# Tuning a nanobody against a Culicoides glutathione transferase

Target, a glutathione transferase from Culicoides: MSTLSSPILYFDNRSPPVRSVLLVINYLNIPVEYKLIDLFKVEHLKEEFLKINPFHTVPCLKHNELLLTDSHAILMYLCDFYGKGSLLEIKTEKDRALIMNFLMFNATILFEREKIIMRKIFVTGSKEVDPKEVDAVEEAVDYLNKILGESEFVAGNQVSIADLSIVASFSTINLVLTFLEEKYQNVSKWFKKMKQLPCYEKGNQEGLNALQEVMDNICQGELKLKSKSEM

Starting nanobody (VHH): EVQLLESGGGEVQPGGSLRLSCAASGFTFSDSALHWYRQAPGKQREWVSTIWTDGSANYAESVKGRFTISRDNAKNTLYLQMSSLRAEDTAVYYCARYLDDDWLSAVWGQGTLVTVKP

This is the structural model for those sequences.
């Protein structure tokens, strides 16, 4: 572990992929230099940031000459570099394969489906969301519920970076969709455990609260989306 | 390429009225939610009002009953009618639109200053 250089994280904690990285940083107590890139002020498109990341996305991690612009690449890097000896340590190739499997589930299914709904709320101004889009998110959460019936955490019986990634996405869509505890018992039990992690408040809840504030201001509680289980 | 230009700010007496305008281009105006924000000296930018594509609107509690947001889709223009103005309404007012491919970021105009004289 380098004692001469701290990674630099370019971030906005309202972004779920950023919160996944903040969860790992706080879990492992990684010494990080934070650089706020305020997405609502469009700071990610300013020339000074484009020189660092021409794709203008956060999270963005710079560590010495290494530049990483994808949250899951950042999670793997930080876990491998700072996580040896910790409960997040990836000990076997089987564990790594399962963790990668569920990181990709979040990136290509859960988070992707939630973005469609969130975009409709924020960008297109629709107060109504297509029931098929709600069904698609609920299908992903149904799958998560089944997996969590077989193990305490997503990739096994020990917390991993896959849980830290998925909880950022899940907690975000849970701001607009209700997942009844009696239908989603395993997800509900898992989510309660994730909220009790020491890293959760600083890593996820603070940014989630900031996002909730924006949504409350825009919608003032008028945007109500029903899950299939409530219909 | 998205452009927003606010106008209509100025000085006004307490209890007075102003109408702000925001001229928009570079996107399909009628398909977008649109927002007013304001920033008082030394404070963070705060949300004022939102208007959705169906014409419905929401307001910050501090301005309810005094401010009316509206849109003219034929002119690609957003409005904020302000009445019963108070000293605490003094701020730079911004219109905003969230970007299509990143729902957590917005395009802002340059702002228009409203000063309510004490």
């Amino acid at each position: 572990m380098s004692t001469l250089s701290s990674p630099i994280l370019y971030f906005d904690n309202r972004s779920p992929p950023v919160r996944s990285v903040l969860l790992v940083i706080n879990y492992l107590n990684i010494p990080v230099e934070y650089k706020l890139i305020d997405l609502f002020k469009v700071e990610h498109l300013k020339e000074e940031f484009l020189k660092i990341n021409p794709f203008h996305t956060v999270p963005c991690l710079k560590h010495n000459e290494l530049l990483l612009t994808d949250s899951h690449a950042i999670l793997m890097y930080l876990c491998d570099f700072y996580g040896k000896g910790s409960l997040l340590e990836i000990k076997t190739e089987k564990d790594r394969a399962l963790i990668m499997n569920f990181l990709m589930f979040n990136a290509t299914i859960l988070f992707e489906r939630e973005k469609i709904i969130m975009r409709k709320i924020f960008v297109t101004g629709s107060k109504e969301v297509d029931p098929k889009e709600v069904d698609a998110v609920e299908e992903a959460v149904d799958y998560l519920n089944k997996i969590l019936g077989e193990s305490e955490f997503v990739a096994g019986n020990q917390v991993s970076i896959a849980d830290l990634s998925i909880v950022a996405s899940f907690s975000t869509i849970n701001l607009v969709l209700t997942f009844l505890e009696e239908k989603y018992q395993n997800v509900s039990k898992w989510f309660k455990k994730m909220k009790q992690l020491p890293c959760y408040e600083k890593g996820n809840q603070e940014g989630l609260n900031a996002l909730q504030e924006v949504m409350d201001n825009i919608c003032q509680g008028e945007l109500k989306l029903k899950s299939k289980s409530e219909m | 390429e998205v452009q927003l230009l606010e106008s209509g700010g100025g000085e006004v007496q307490p209890g007075g009225s102003l109408r702000l305008s925001c001229a928009a281009s570079g996107f399909t105006f009628s398909d977008s939610a649109l927002h007013w924000y304001r920033q008082a000296p030394g404070k963070q930018r705060e949300w004022v009002s939102t208007i959705w594509t169906d014409g419905s609107a929401n307001y910050a509690e501090s301005v309810k009953g005094r401010f009316t947001i509206s849109r003219d889709n034929a002119k690609n223009t957003l409005y904020l009618q302000m009445s019963s103005l108070r000293a605490e309404d003094t701020a730079v007012y911004y219109c905003a639109r969230y970007l299509d491919d990143d729902w957590l970021s917005a395009v802002w105009g340059q702002g228009t200053l409203v000063t309510v004289k004490p």

Residues are numbered sequentially along each chain, not by an antibody scheme. All complexes were modelled, and every binding outcome was predicted from them rather than measured.

In the starting model, the binder's CDR3 lay against the target helix spanning Met118 to Val123 and reached the target loops carrying Arg14 and Phe40. CDR2 and the nearby framework met the target around Gly125 and from Asn217 to Gln220.

## The Phe122 helix and its neighbouring loops

The first candidate combined Ser32 to Tyr in CDR1 with Trp103 to Tyr in CDR3. The serine had only grazed target Val123 and Thr124, while the tryptophan had rested on target Met118, Arg119, Phe122 and Leu211. The variant showed better predicted binding and became the working design. Tyr32 packed against target Val123, Tyr103 kept target Met118 and Phe122, and binder His35, Trp52 and Thr53 gained hydrogen bonds to the target backbone. The loops may have seated better, but neither mutation could be credited alone.

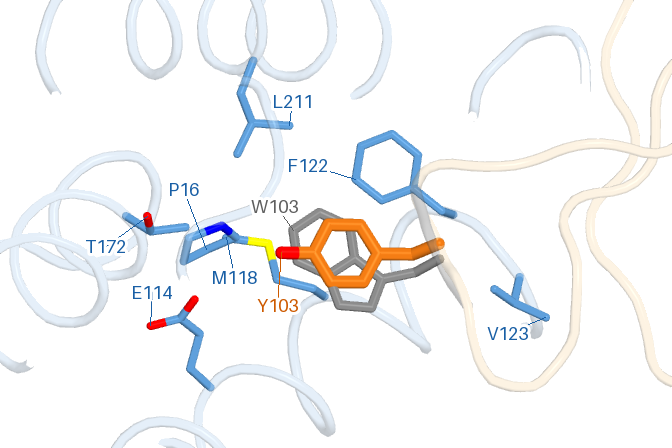
Trp103 to Tyr, with the old side chain gray, the new one orange and target residues, including Met118, Phe122 and Leu211, blue. Dashes in these pictures mark polar contacts in a single prediction; the text goes by what most predictions agree on, which may be fewer bonds.

The next candidate paired Ser56 to Asp with Ser105 to Tyr. Ser56 had brushed target Lys127, and Ser105 had hydrogen-bonded to target His44 and the Leu39 backbone. For predicted binding, the pair was severely detrimental. The binder could not be placed reliably. Tyrosine may have been too large for the serine's polar niche, although the aspartate could also have contributed.

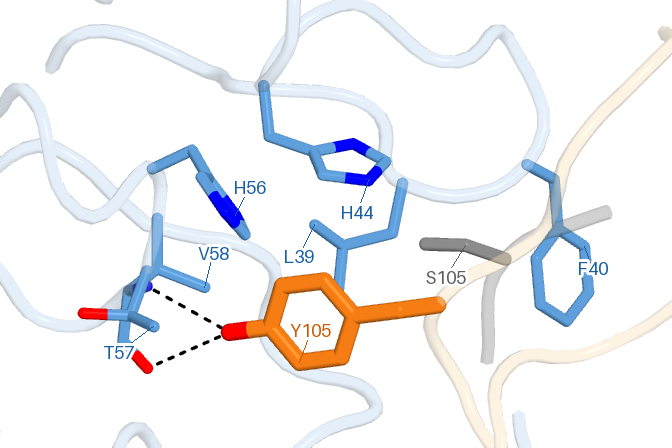
Ser105 to Tyr beside target Leu39, Phe40 and His44.

Thr53 to Ala came with Tyr103 to Ile. The threonine had touched target Thr124 and hydrogen-bonded to Gly125, and the tyrosine had covered target Met118 and Phe122. Following these mutations, the target was predicted to be bound worse than by the working design. Ala53 made a backbone bond with target Thr124 and Ile103 added target Leu211, while binder Asp100 and Leu104 lost backbone bonds to target Arg119 and Arg14, respectively. A shifted CDR3 was a plausible cause.

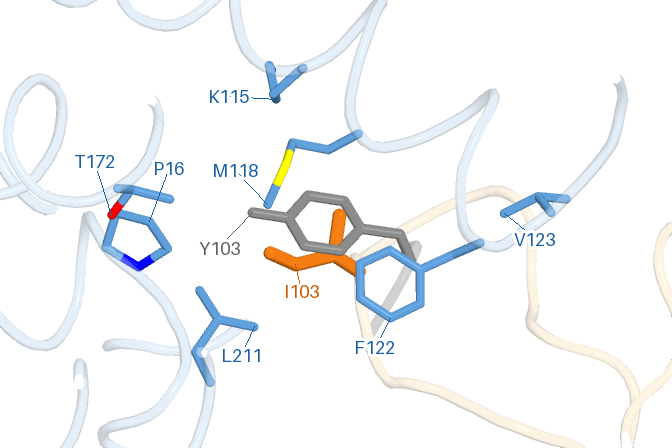
Tyr103 to Ile among target Met118, Phe122 and Leu211.

Thr53 to Ile, tried alone, replaced the same threonine beside target Thr124 and Gly125. Its computed affinity, set against the working design, came out about even. Isoleucine scarcely reached Thr124, and binder His35 and Trp52 lost their hydrogen bonds to the target backbone. New contacts, including a bond from binder Ser56 to target Lys127, may have compensated.

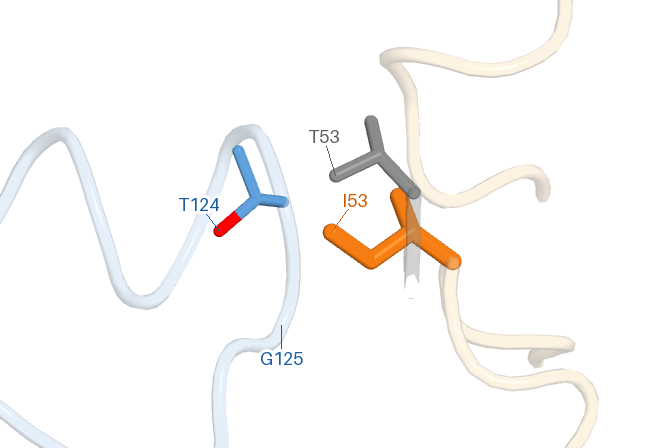
Thr53 to Ile next to target Thr124 and Gly125.

Ala33 to Tyr changed a CDR1 residue whose backbone had bonded to the backbone of target Val123 and Thr124. With this mutation, recognition of the target was predicted to deteriorate sharply. The tyrosine touched target Phe122, Thr124, Gly125 and Ile218 and bonded to the Gly125 backbone, but the original pairing disappeared. A small side chain probably allowed the two main chains to approach closely.

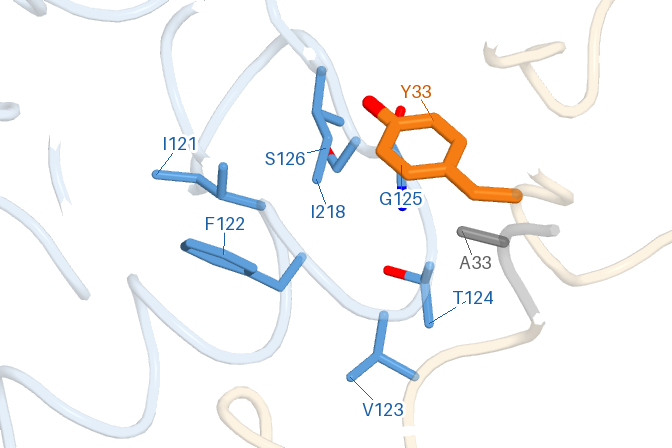
Ala33 to Tyr with target Phe122, Thr124, Gly125 and Ile218.

## CDR3 against Phe122 and Val123

Tyr98 to Leu replaced a ring that had lain against target Phe122 and Val123. Introducing it brought a steep decline in predicted binding. No dependable pose emerged, suggesting that a branched hydrophobic side chain could not stand in for tyrosine's broad, flat face.

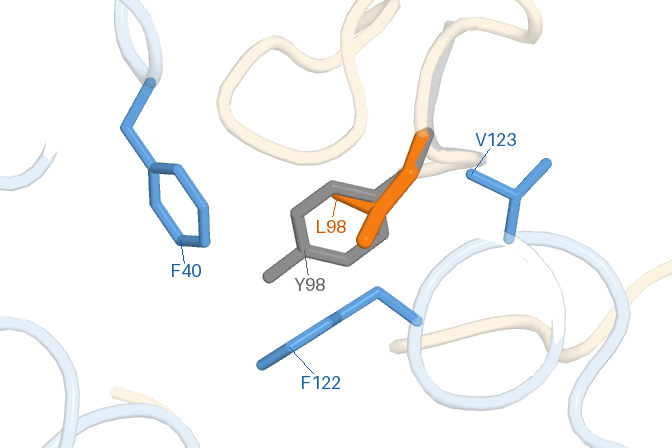
Tyr98 to Leu near target Phe40, Phe122 and Val123.

Another candidate joined Tyr98 to Ile with Asp102 to Gln, altering the same ring and an aspartate that had hydrogen-bonded to target His44. The variant showed far poorer predicted binding. Its position on the target was uncertain. Losing the tyrosine may have been enough, as with leucine, but the glutamine's share was unknown.

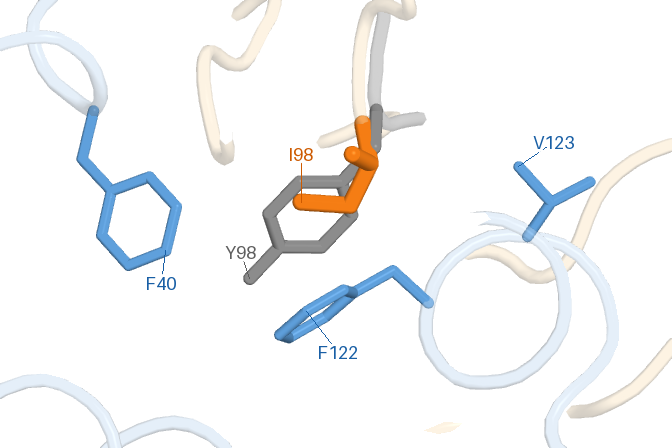
Tyr98 to Ile near target Phe40, Phe122 and Val123.

Asp54 to Lys, at a position that had only skimmed target Gly125 and Ser126, was then combined with Tyr98 to Leu. As far as modelled binding went, the combination was strongly detrimental. Again there was no trustworthy pose, so the lysine evidently did not make up for the missing ring.

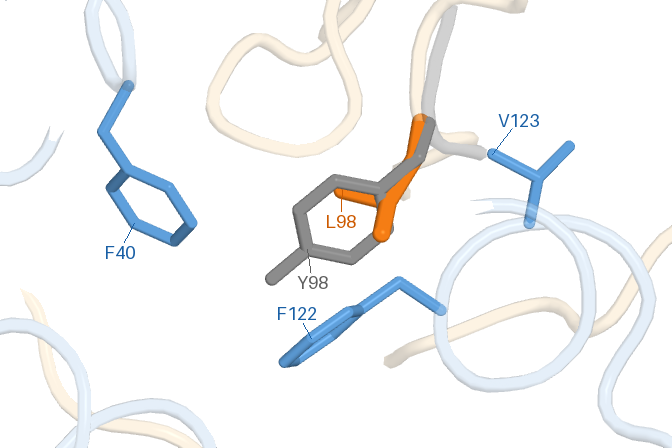
Tyr98 to Leu in the paired candidate, with target Phe40, Phe122 and Val123.

Tyr103 to Phe removed just the hydroxyl from the ring on target Met118 and Phe122. After this mutation, the target was expected to be bound less well than by the working design. Phenylalanine kept both contacts and added target Pro16, Lys115 and Leu211, while binder Trp52 and Thr53 lost hydrogen bonds. The hydroxyl had shown no bond to the target, so the contacts did not clearly explain the preference. It may have influenced how the ring sat.

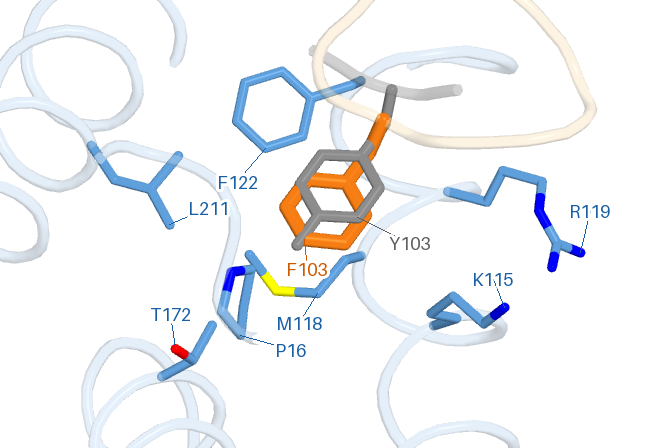
Tyr103 to Phe among target Pro16, Lys115, Met118, Phe122 and Leu211.

## CDR1 and CDR2 around Gly125

Trp52 to Lys exchanged a CDR2 residue that had bonded to the backbone of target Ile121 and touched target Gly125, Ser126, Lys127 and Ile218. The variant's predicted affinity came out far ahead, and it became the working design. Lysine contacted target Gly125 and Cys219. Binder Thr53 moved its backbone pairing to target Thr124, binder Tyr98 reached target Ile218, and binder Tyr103 reached target Arg119. The lysine formed no salt bridge, so its slimmer, flexible shape may have helped by letting the binder settle differently.

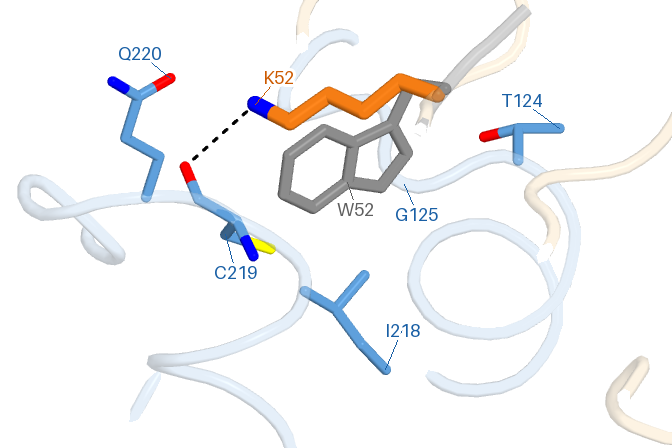
Trp52 to Lys, with the old binder laid onto the new pose, near target Gly125, Ile218 and Cys219.

Tyr32 to Arg changed a residue resting on target Val123. With this mutation, recognition was predicted to continue essentially unaltered. Arginine touched the same valine, probably using its hydrocarbon stem in place of the ring. The working design kept Tyr32.

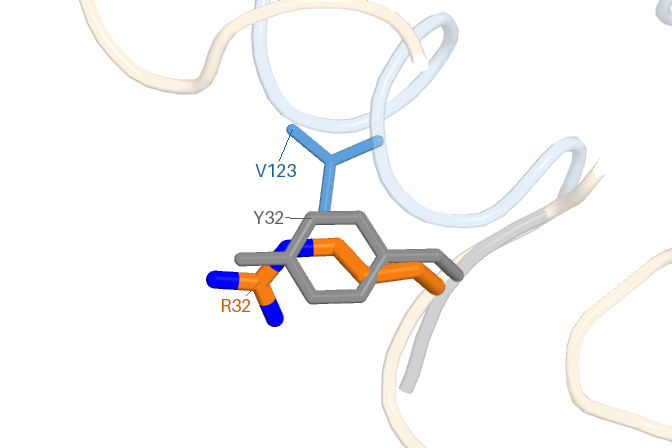
Tyr32 to Arg beside target Val123.

Thr53 to Asn altered a residue that now packed against target Thr124 and bonded to its backbone through both main chain and side chain. Introducing it gave no appreciable shift in predicted binding. Asparagine kept the packing and the main-chain bond, suggesting that the side-chain bond was dispensable. Thr53 was retained.

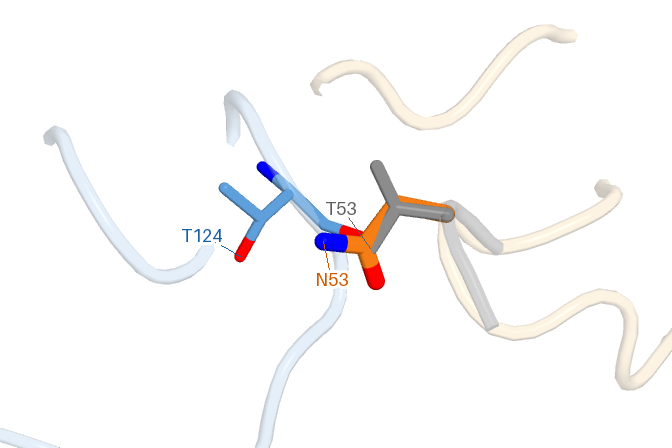
Thr53 to Asn beside target Thr124.

Lys52 to Trp was tried together with Tyr103 to Ile. The lysine had touched target Gly125 and Cys219, and the tyrosine target Met118, Arg119 and Phe122. The variant showed much poorer computed binding and could not be positioned with confidence. This agreed with the earlier preferences for Lys52 and Tyr103, though it did not separate their contributions.

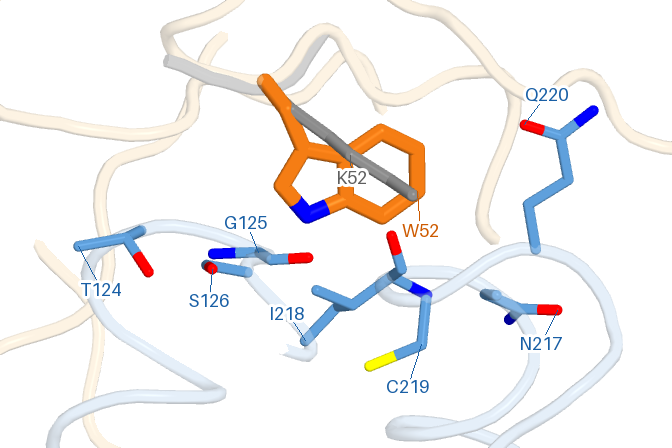
Lys52 to Trp, with the variant laid onto the earlier design's pose, near target Gly125, Ile218 and Cys219.

## CDR3 across His44, Arg14 and Arg119

Asp102 to Leu replaced the hydrogen-bond partner of target His44. For predicted binding, the mutation was detrimental. Leucine still touched the histidine but could not bond to it, and binder Leu104 lost its backbone bond to target Arg14. The aspartate probably helped hold this stretch of CDR3 in place.

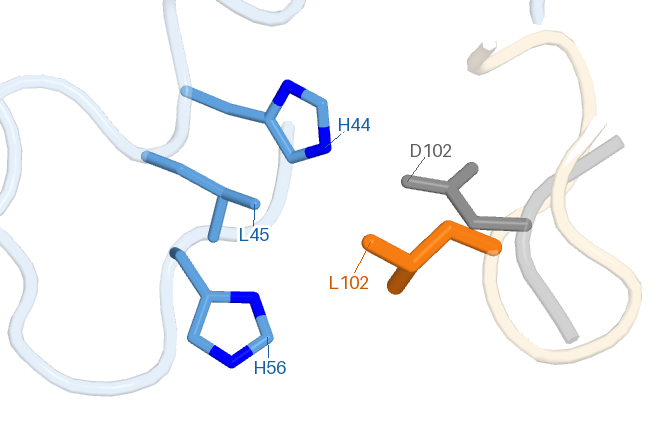
Asp102 to Leu with target His44, Leu45 and His56.

Asn58 to Tyr accompanied Leu104 to Val. The asparagine, in CDR2, had bonded to the backbone of target Asn217 and Ile218 and touched Gln220. The leucine had lain on target Arg14, Ser15 and Leu39, with its backbone bonded to target Arg14 and Phe40. Following both mutations, the target was predicted to be bound far worse. Tyr58 kept only Gln220, and Val104 only its packing on Arg14 and Leu39. Hydrogen bonds lost at two separate patches were the likely cause, with neither mutation isolated.

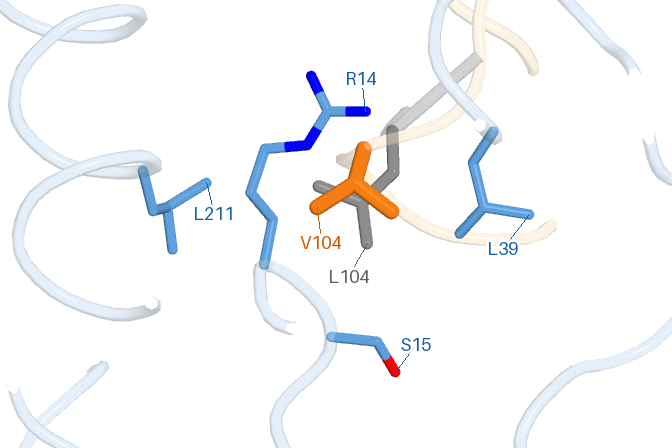
Leu104 to Val near target Arg14, Ser15 and Leu39.

Asp100 to Trp changed a residue whose backbone had bonded to target Arg119. Set against the working design, its modelled affinity came out roughly level. Tryptophan spread over target Lys115, Met118, Arg119 and Phe122, while binder Tyr103 lost the last three. One aromatic residue apparently took over from another, and the mutation was not carried forward.

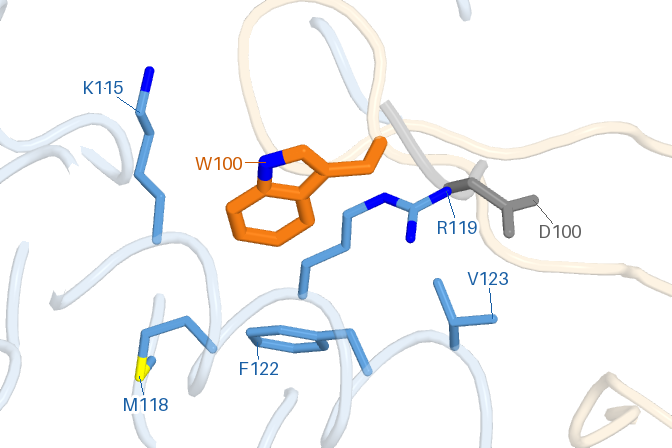
Asp100 to Trp among target Lys115, Met118, Arg119 and Phe122.

## What the target wants from a binder

The best design carried Ser32 to Tyr, Trp52 to Lys and Trp103 to Tyr. It was predicted to bind far better than the start, with moderate confidence in its modelled interface.

Its sequence: EVQLLESGGGEVQPGGSLRLSCAASGFTFSDYALHWYRQAPGKQREWVSTIKTDGSANYAESVKGRFTISRDNAKNTLYLQMSSLRAEDTAVYYCARYLDDDYLSAVWGQGTLVTVKP

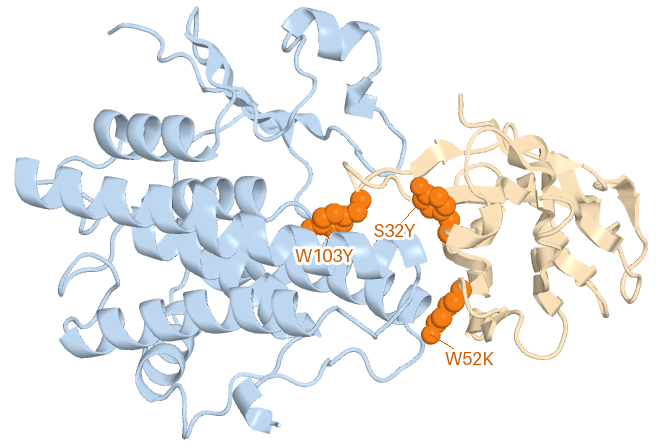
The whole final complex, with the target pale blue, the binder pale orange and side chains that differ from the start as orange spheres.

The predictions favored aromatic cover of the target surface around Phe122, supplied by binder Tyr98 and Tyr103, with a small alanine at binder position 33 and lysine over tryptophan at 52. Around this core, they favored keeping binder Asp102 at target His44. With less direct evidence, they also favored binder Asn58 against the target backbone at Asn217 and Ile218, and binder Leu104 and Ser105 along the target's Arg14 and Leu39 loops.

Binder positions 32, 53 and 100 tolerated the single substitutions tried, without predicted gain. The changes to avoid were an aliphatic residue at 98, a bulky one at 33, removal of the hydroxyl at 103 and a nonpolar replacement at 102. Touching more target residues was not enough in itself to improve predicted binding.